The target is an FeS cluster biogenesis domain-containing protein from Pseudomonadota: MFKITPEAAMQIKKNNTDNLPLRVAAKYEEDGSIHYGMGFDDRGLDEDITIKSEGIDIVIEASSIPILNDTTLDYAKLDGDDQSFIFINPKDPNYKAPTE

The starting binder is an antibody Fv: VH: EVQLQQSGPELVQPGASVKISCKTSGYTSNLLAMHWVKQSHGKSLEWIGGINLRTDKASYKQSFKDKATLTVDKSSSTAYMELNSLTSEDSAVYYCATYGGAYWGQGTLVTVSA VL: DILLTQSPAILSVSPGERVSFSCRASQSVSFMFHWFQQRINGSPRLLIEYIDKLASGIPSRFSGSGSGTDFTLTINSVESEDIADYYCQQRFLNPRTFGSGTKLEIK

Modelled complex:
Amino acid sequence: MFKITPEAAMQIKKNNTDNLPLRVAAKYEEDGSIHYGMGFDDRGLDEDITIKSEGIDIVIEASSIPILNDTTLDYAKLDGDDQSFIFINPKDPNYKAPTE
Amino acid sequence: EVQLQQSGPELVQPGASVKISCKTSGYTSNLLAMHWVKQSHGKSLEWIGGINLRTDKASYKQSFKDKATLTVDKSSSTAYMELNSLTSEDSAVYYCATYGGAYWGQGTLVTVSA
Amino acid sequence: DILLTQSPAILSVSPGERVSFSCRASQSVSFMFHWFQQRINGSPRLLIEYIDKLASGIPSRFSGSGSGTDFTLTINSVESEDIADYYCQQRFLNPRTFGSGTKLEIK
């Protein structure tokens, strides 16, 4: 359901100096927009959902699953800027389809 | 339940080294890293570094890169921090912590005498 | 390094009062933001993780809120056992950093 691109996986491996799983979360703001978060975490798998995408262990907080369903984490240029991590989520009111 | 037991207090001379231990007991299947934190008297907490318990790879705050060495002995479930070339500025309580800060050792007081 | 600025340095309140602790980050820390309590002679104790999630065993009078760079810890009815120092922490980027702390005093 949630997945990452090969480009995102490559950059995650470069950034993960602690060799820890990637934690991903999302929540709705009061205005209906979605706030995304990512980070490397040393916490295990209590009530979290664990998936593997592109060889990366990903930990997703259970409350984030409805929001992150059908979401893809990519590492790409948006509007000609330097590459950054972007969340591609069709349910996000600020969603802008990538130009490929 | 996880418990972290640290070695006892140390009184040492300037220039010496000290090695602090942190032994993990209890259920440990989802502990991924051990972190070390310094707290000088009356001051805030300062992250020193962390060690991945699966790969043995350590990372350090830059100011501690030449001061601290983190290791782990998996057979005894014990993590270690060695502090070298001690000065009075190294006098502090040192904690080990894991599982996102849910488990902390009791702290080890290091006093570097003048 | 990400600087966490806690204010005020000291809060002095009566039992039963509602108190709030402020922590501001020098840049966004995403959701990798946590609160700790440290009683005198004690080790830090995790109160709130990931901004607003109550840690295991922590009374429901504690709550967290915030986003981006501004974060708040709240005790809705202070009890005498809450006398402690309170620290915020970010784990978004290494080095992981803590705030300077807020001491809670109870009259």

The site combines two largely acidic loops, around Asp18 and Asp41–Arg43, with strands carrying Arg23 and Gly37–Gly39. Binder residues are prefixed H: (heavy) or L: (light) and numbered sequentially along each chain; target residues have no prefix. All structures and binding outcomes here are computer predictions, not measurements.

Does L:S30K give better predicted affinity than the starting design? L:Ser30, in CDR-L1, hydrogen-bonds to the Met38 backbone.

Result: No, about equal. Lysine gives up the bond and rests against Gly37, so the bond seems dispensable.

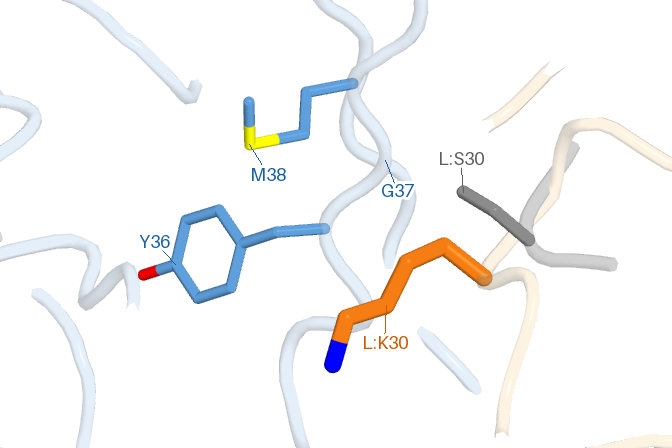
L:S30K near Tyr36, Gly37 and Met38, with the old side chain gray, the new one orange and target residues blue. Throughout, dashed lines are the polar contacts of just the one model drawn; some don't hold up in repeat predictions, and the text doesn't count them.

Is H:H35F/H:S59G predicted to bind more tightly than the running best? H:His35 in CDR-H1 hydrogen-bonds to Asp42, and H:Ser59 in CDR-H2 to Asp18.

Result: No, about as tightly. Phenylalanine packs against Asp42, while glycine only grazes Thr17 and Asp18. A new L:Arg91–Asp42 salt bridge may offset the lost bonds.

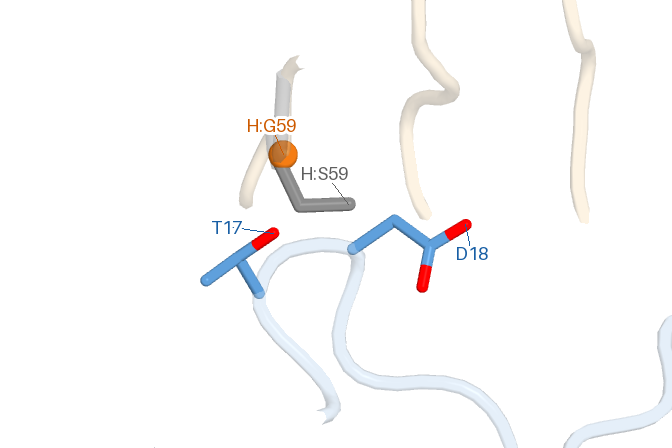
H:S59G near Thr17 and Asp18, with the old binder overlaid on the new pose.

For modelled binding, is H:T55N an upgrade or a downgrade? H:Thr55, in CDR-H2, just brushes Asn19.

Result: Neither. Asparagine is equally peripheral, which probably explains why this polar swap matters little.

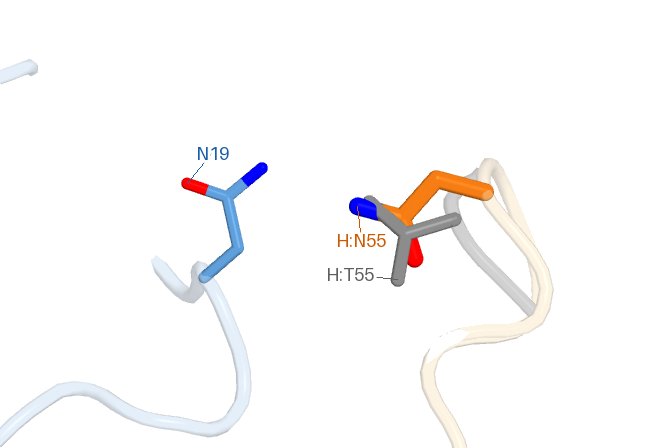
H:T55N beside Asn19.

What is the call on L:K53L: keep, cut or indifferent? L:Lys53, in CDR-L2, forms a salt bridge with Glu61.

Result: Indifferent; predicted binding is flat. Leucine finds no lasting contact, suggesting that the bridge contributes little.

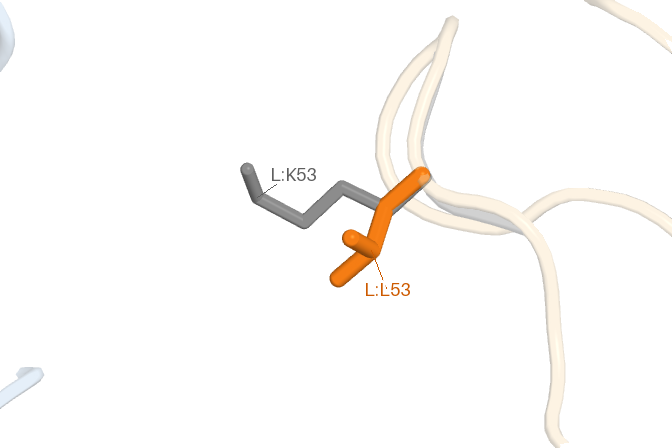
L:K53L, with the old binder overlaid on the new pose and no target residue near enough to draw.

Does H:R54K/H:Y99L improve predicted affinity over the running best? H:Arg54 in CDR-H2 has no stable target contact, while H:Tyr99 in CDR-H3 lies against Arg43.

Result: Yes, greatly, and this becomes the running best. Lysine stays clear of the target, and leucine only skims Asp42 and Arg43. Elsewhere, H:Ala33 meets Asp42, L:Tyr50 packs against Arg43, and L:Arg91 bridges to Asp42. Removing the bulky ring may let this loop settle between the chains, though neither mutation is tested alone.

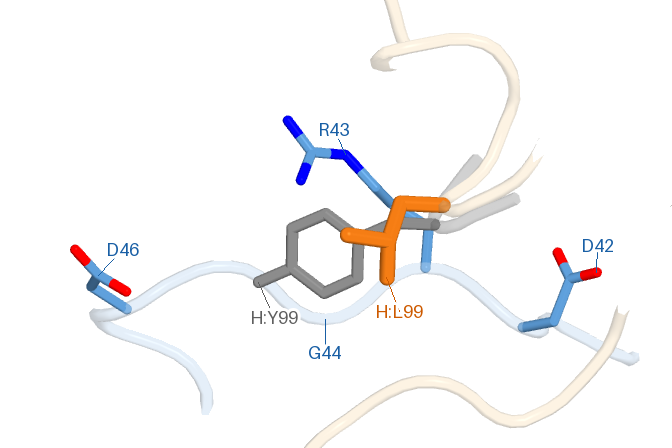
H:Y99L near Asp42, Arg43, Gly44 and Asp46.

Is H:H35R expected to bind more tightly than the running best? H:His35 still hydrogen-bonds to Asp42.

Result: No, far less tightly. Arginine forms salt bridges with Asp18 and Asp42, but the L:Arg91–Asp42 bridge and the H:Asn52 bond to the Asp18 backbone disappear. A long cation probably disrupts an already positive pocket, whereas the earlier neutral phenylalanine was tolerated.

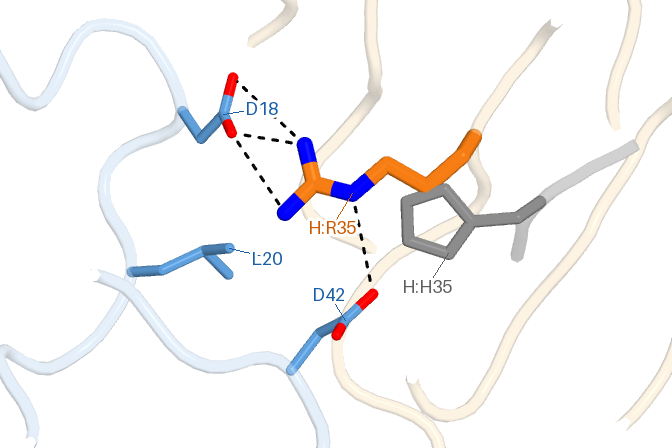
H:H35R among Asp18, Leu20 and Asp42.

Is H:G100L/L:Y50D a predicted upgrade or downgrade? H:Gly100 in CDR-H3 sits at the edge of Asp42 and Arg43. L:Tyr50 in CDR-L2 hydrogen-bonds to Arg23 and Asp41 and packs against both, as well as Arg43.

Result: A large downgrade. The complex cannot be placed reliably, so its contacts are unknown. Leucine could crowd the loop, and aspartate could repel Asp41.

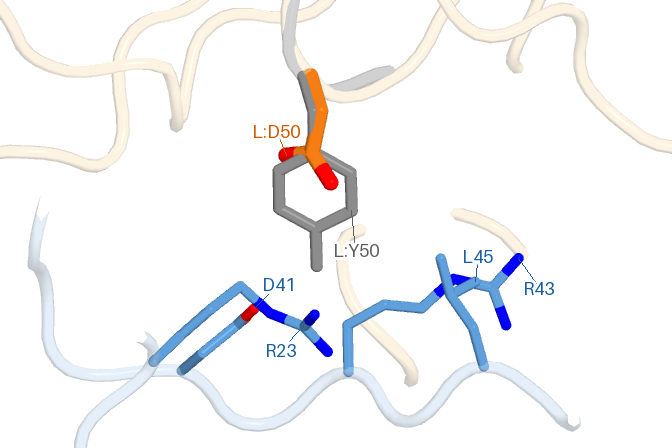
L:Y50D near Arg23, Asp41, Arg43 and Leu45, with the variant overlaid on the earlier design's pose.

Keep, cut or indifferent on H:S59P/L:E49D? H:Ser59 hydrogen-bonds to Asp18, and the framework residue L:Glu49 pairs with Arg43.

Result: Cut; predicted binding worsens. Proline touches Asp18 without bonding. Aspartate retains the Arg43 bridge, but L:Arg91 loses Asp42. The shorter acid may shift the target loop, or proline may strain the binder's backbone.

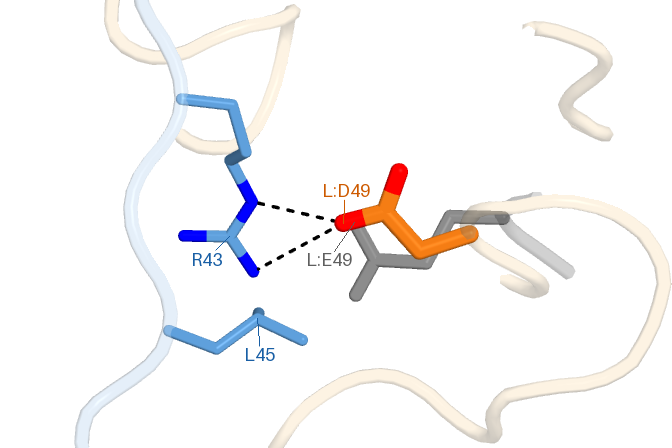
L:E49D near Arg43 and Leu45.

Does H:A102I give better computed affinity than the running best? H:Ala102, in CDR-H3, makes only glancing contact with Arg43.

Result: No, much poorer. Isoleucine presses against Arg43, while the L:Tyr50–Arg43 and L:Arg91–Asp42 contacts vanish. Its branched bulk probably nudges the loop out of place.

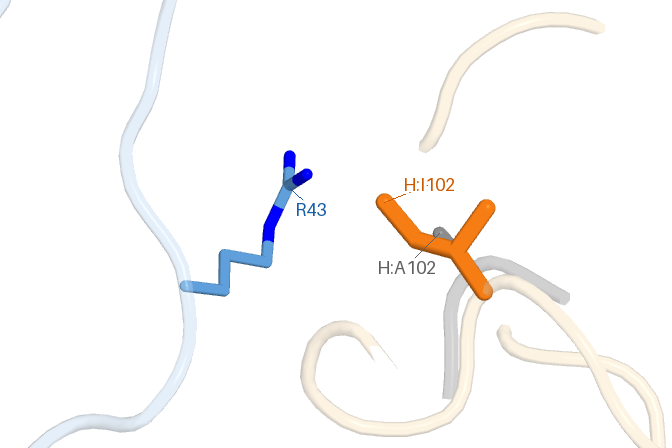
H:A102I beside Arg43.

Is H:A33M predicted to bind more tightly than the running best? H:Ala33, in CDR-H1, packs against Asp42.

Result: Yes, more tightly, and it is carried forward. Methionine also reaches Asp18 and Leu20, and neighboring H:Leu32 now meets Leu20. The flexible, nonpolar side chain seems to fill space between the two target loops.

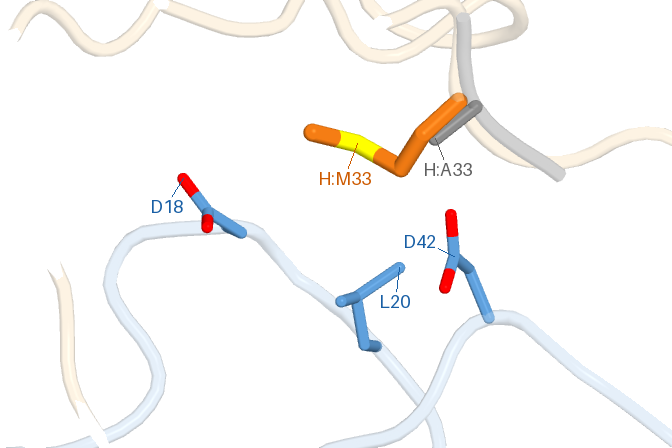
H:A33M among Asp18, Leu20 and Asp42.

Does the model make H:K57R an upgrade or a downgrade? H:Lys57, in CDR-H2, scarcely reaches Thr17.

Result: Neither; a sideways move. Arginine keeps the charge and has no steady partner, as expected of a fringe position.

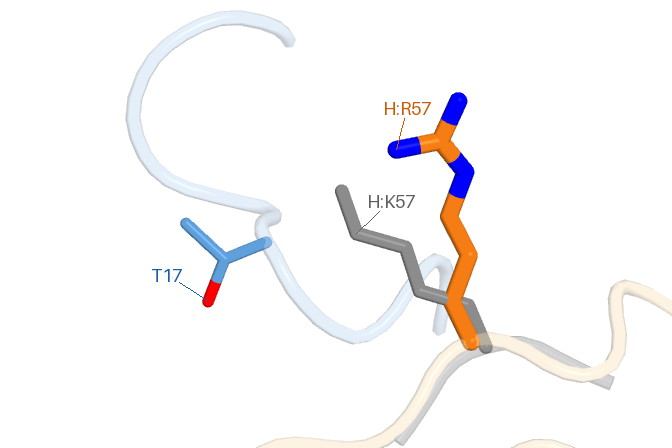
H:K57R near Thr17.

What is the call on H:M33P/L:R91Y? H:Met33 touches Asp18, Leu20 and Asp42, while L:Arg91 in CDR-L3 bridges to Asp41 and Asp42.

Result: Cut; predicted binding worsens sharply. Proline loses Asp18, H:Leu32 leaves Leu20 and Pro21, and tyrosine offers only a hydrogen bond to Asp41. Lost packing and lost charge pairing could each be responsible.

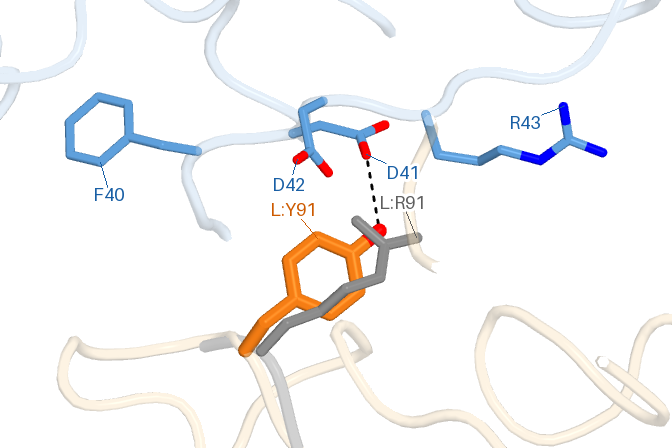
L:R91Y near Phe40, Asp41, Asp42 and Arg43.

Does L:S30V/L:Y50Q raise predicted affinity above the running best? L:Ser30 bonds to the Met38 backbone. L:Tyr50 bonds to Arg23 and Asp41, and its ring also covers Arg43 and Leu45.

Result: No, it is far poorer. Valine packs along target residues His35 to Gly37, but glutamine hardly reaches Arg23, Asp41 or Glu61. Since lysine was tolerated at L:30, the missing ring is the likelier cause, though this is not isolated.

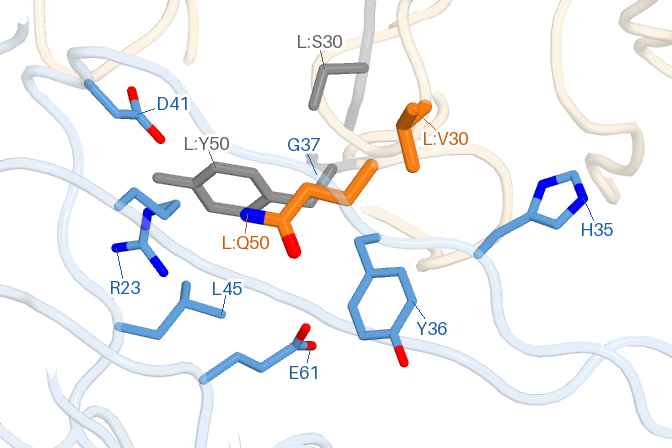
L:S30V/L:Y50Q near target residues Arg23, His35, Tyr36, Gly37, Asp41, Leu45 and Glu61.

Is L:K53W modelled to bind more tightly than the running best? L:Lys53 lies against Glu61 and forms a salt bridge with it.

Result: No, about as tightly. Tryptophan trades the bridge for packing with Leu45 and Glu61. Together with the leucine variant, this suggests a permissive position.

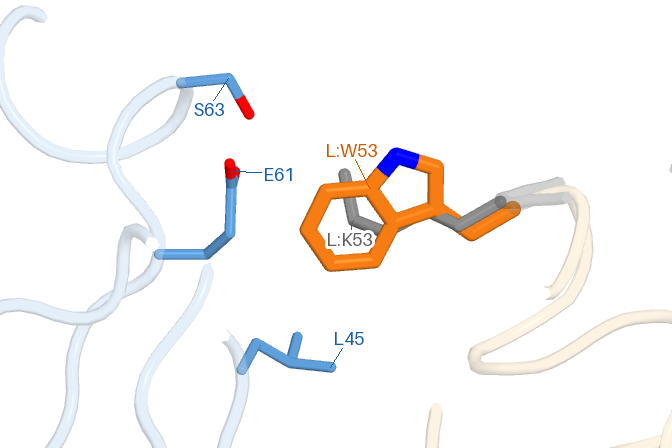
L:K53W near Leu45, Glu61 and Ser63.

For predicted binding, is L:R96Q an upgrade or a downgrade? L:Arg96, in CDR-L3, forms a salt bridge with Asp42.

Result: Neither. Glutamine makes no persistent contact, but Asp42 still has L:Arg91 and H:His35, which may suffice.

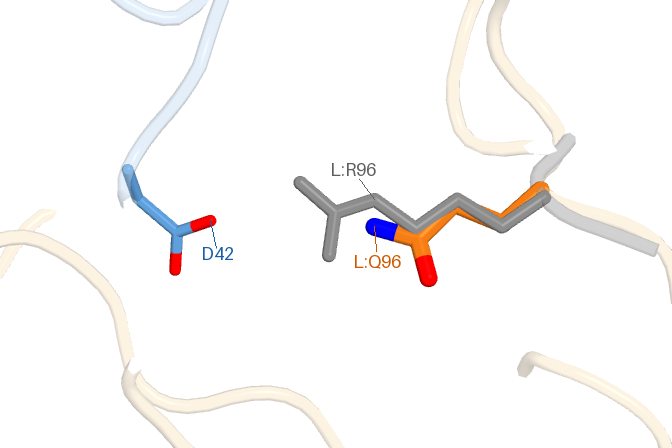
L:R96Q near Asp42.

Keep, cut or indifferent on L:S30D? L:Ser30 makes its hydrogen bond to the Met38 backbone.

Result: Indifferent; computed binding is flat. Aspartate also bonds to that backbone and touches Gly37. Either charge seems acceptable here.

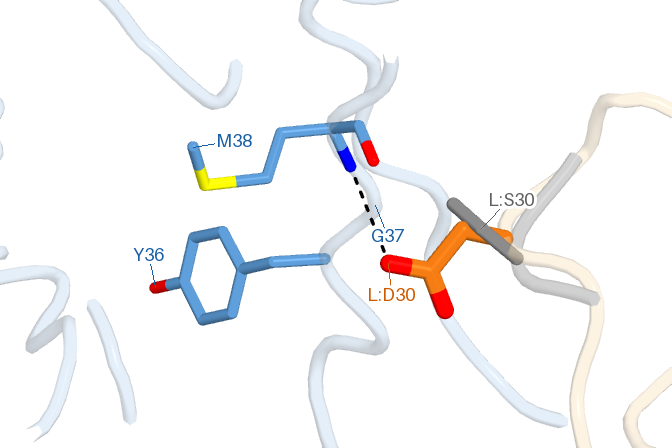
L:S30D near Tyr36, Gly37 and Met38.

Does L:S30G give better predicted affinity than the running best? The mutation removes the serine side chain beside Met38.

Result: No, about equal. Glycine holds no steady contact, again suggesting that this side chain adds little.

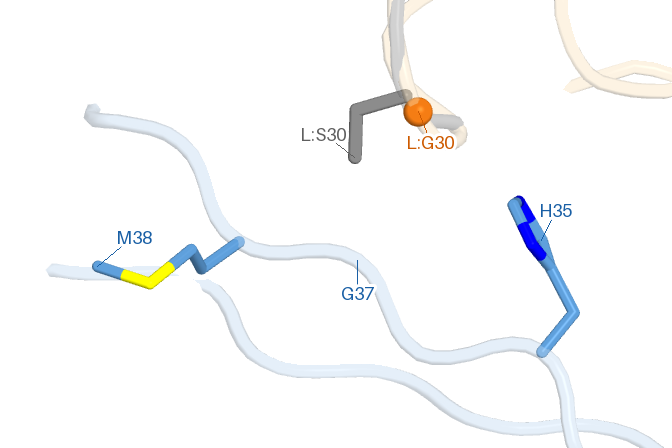
L:S30G near target residues His35, Gly37 and Met38.

Is H:L99N expected to bind more tightly than the running best? H:Leu99 only skims Asp42 and Arg43.

Result: Yes, more tightly, and it becomes the running best. Asparagine packs against Arg43 and hydrogen-bonds to the Gly44 backbone, while L:Phe31 and L:Met32 regain strand contacts. A compact amide probably suits this polar loop better than leucine or the bulky tyrosine.

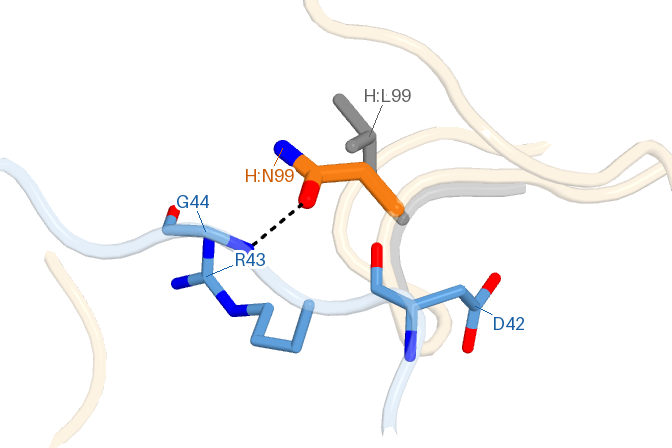
H:L99N near Asp42, Arg43 and Gly44.

The overall best carries H:A33M/H:R54K/H:Y99N and is predicted to bind far better than the start, with a confidently modelled interface: VH: EVQLQQSGPELVQPGASVKISCKTSGYTSNLLMMHWVKQSHGKSLEWIGGINLKTDKASYKQSFKDKATLTVDKSSSTAYMELNSLTSEDSAVYYCATNGGAYWGQGTLVTVSA VL: DILLTQSPAILSVSPGERVSFSCRASQSVSFMFHWFQQRINGSPRLLIEYIDKLASGIPSRFSGSGSGTDFTLTINSVESEDIADYYCQQRFLNPRTFGSGTKLEIK

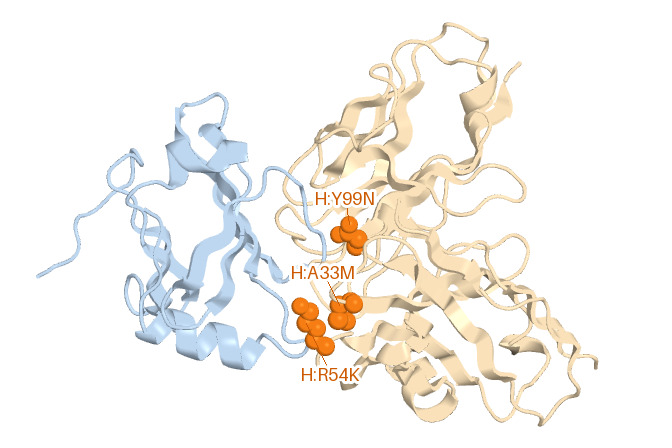
The final complex, with the target pale blue, the binder pale orange and side chains that differ from the start as orange spheres.

The predictions favor a close fit around the target's Asp41–Gly44 loop. L:Arg91 pairs with both aspartates, and its bridge to Asp42 is missing in several poorer variants. L:Tyr50 spans Arg23, Asp41 and Arg43, L:Glu49 balances Arg43, and a compact polar residue at H:99 reaches the Gly44 backbone. The evidence for keeping those three light-chain residues comes from contacts and paired mutations, so it is less direct.

Around Leu20, the predictions favor nonpolar packing from H:Leu32 and H:Met33, while L:Phe31 and L:Met32 cover the strands. L:30, L:53, H:55, H:57 and L:96 tolerate the single mutations tried. The changes to avoid are arginine at H:35, bulk at H:102 and probably H:100, and most likely the loss of the L:50 ring. Even on this acidic site, extra salt bridges bring no predicted benefit when they displace existing contacts.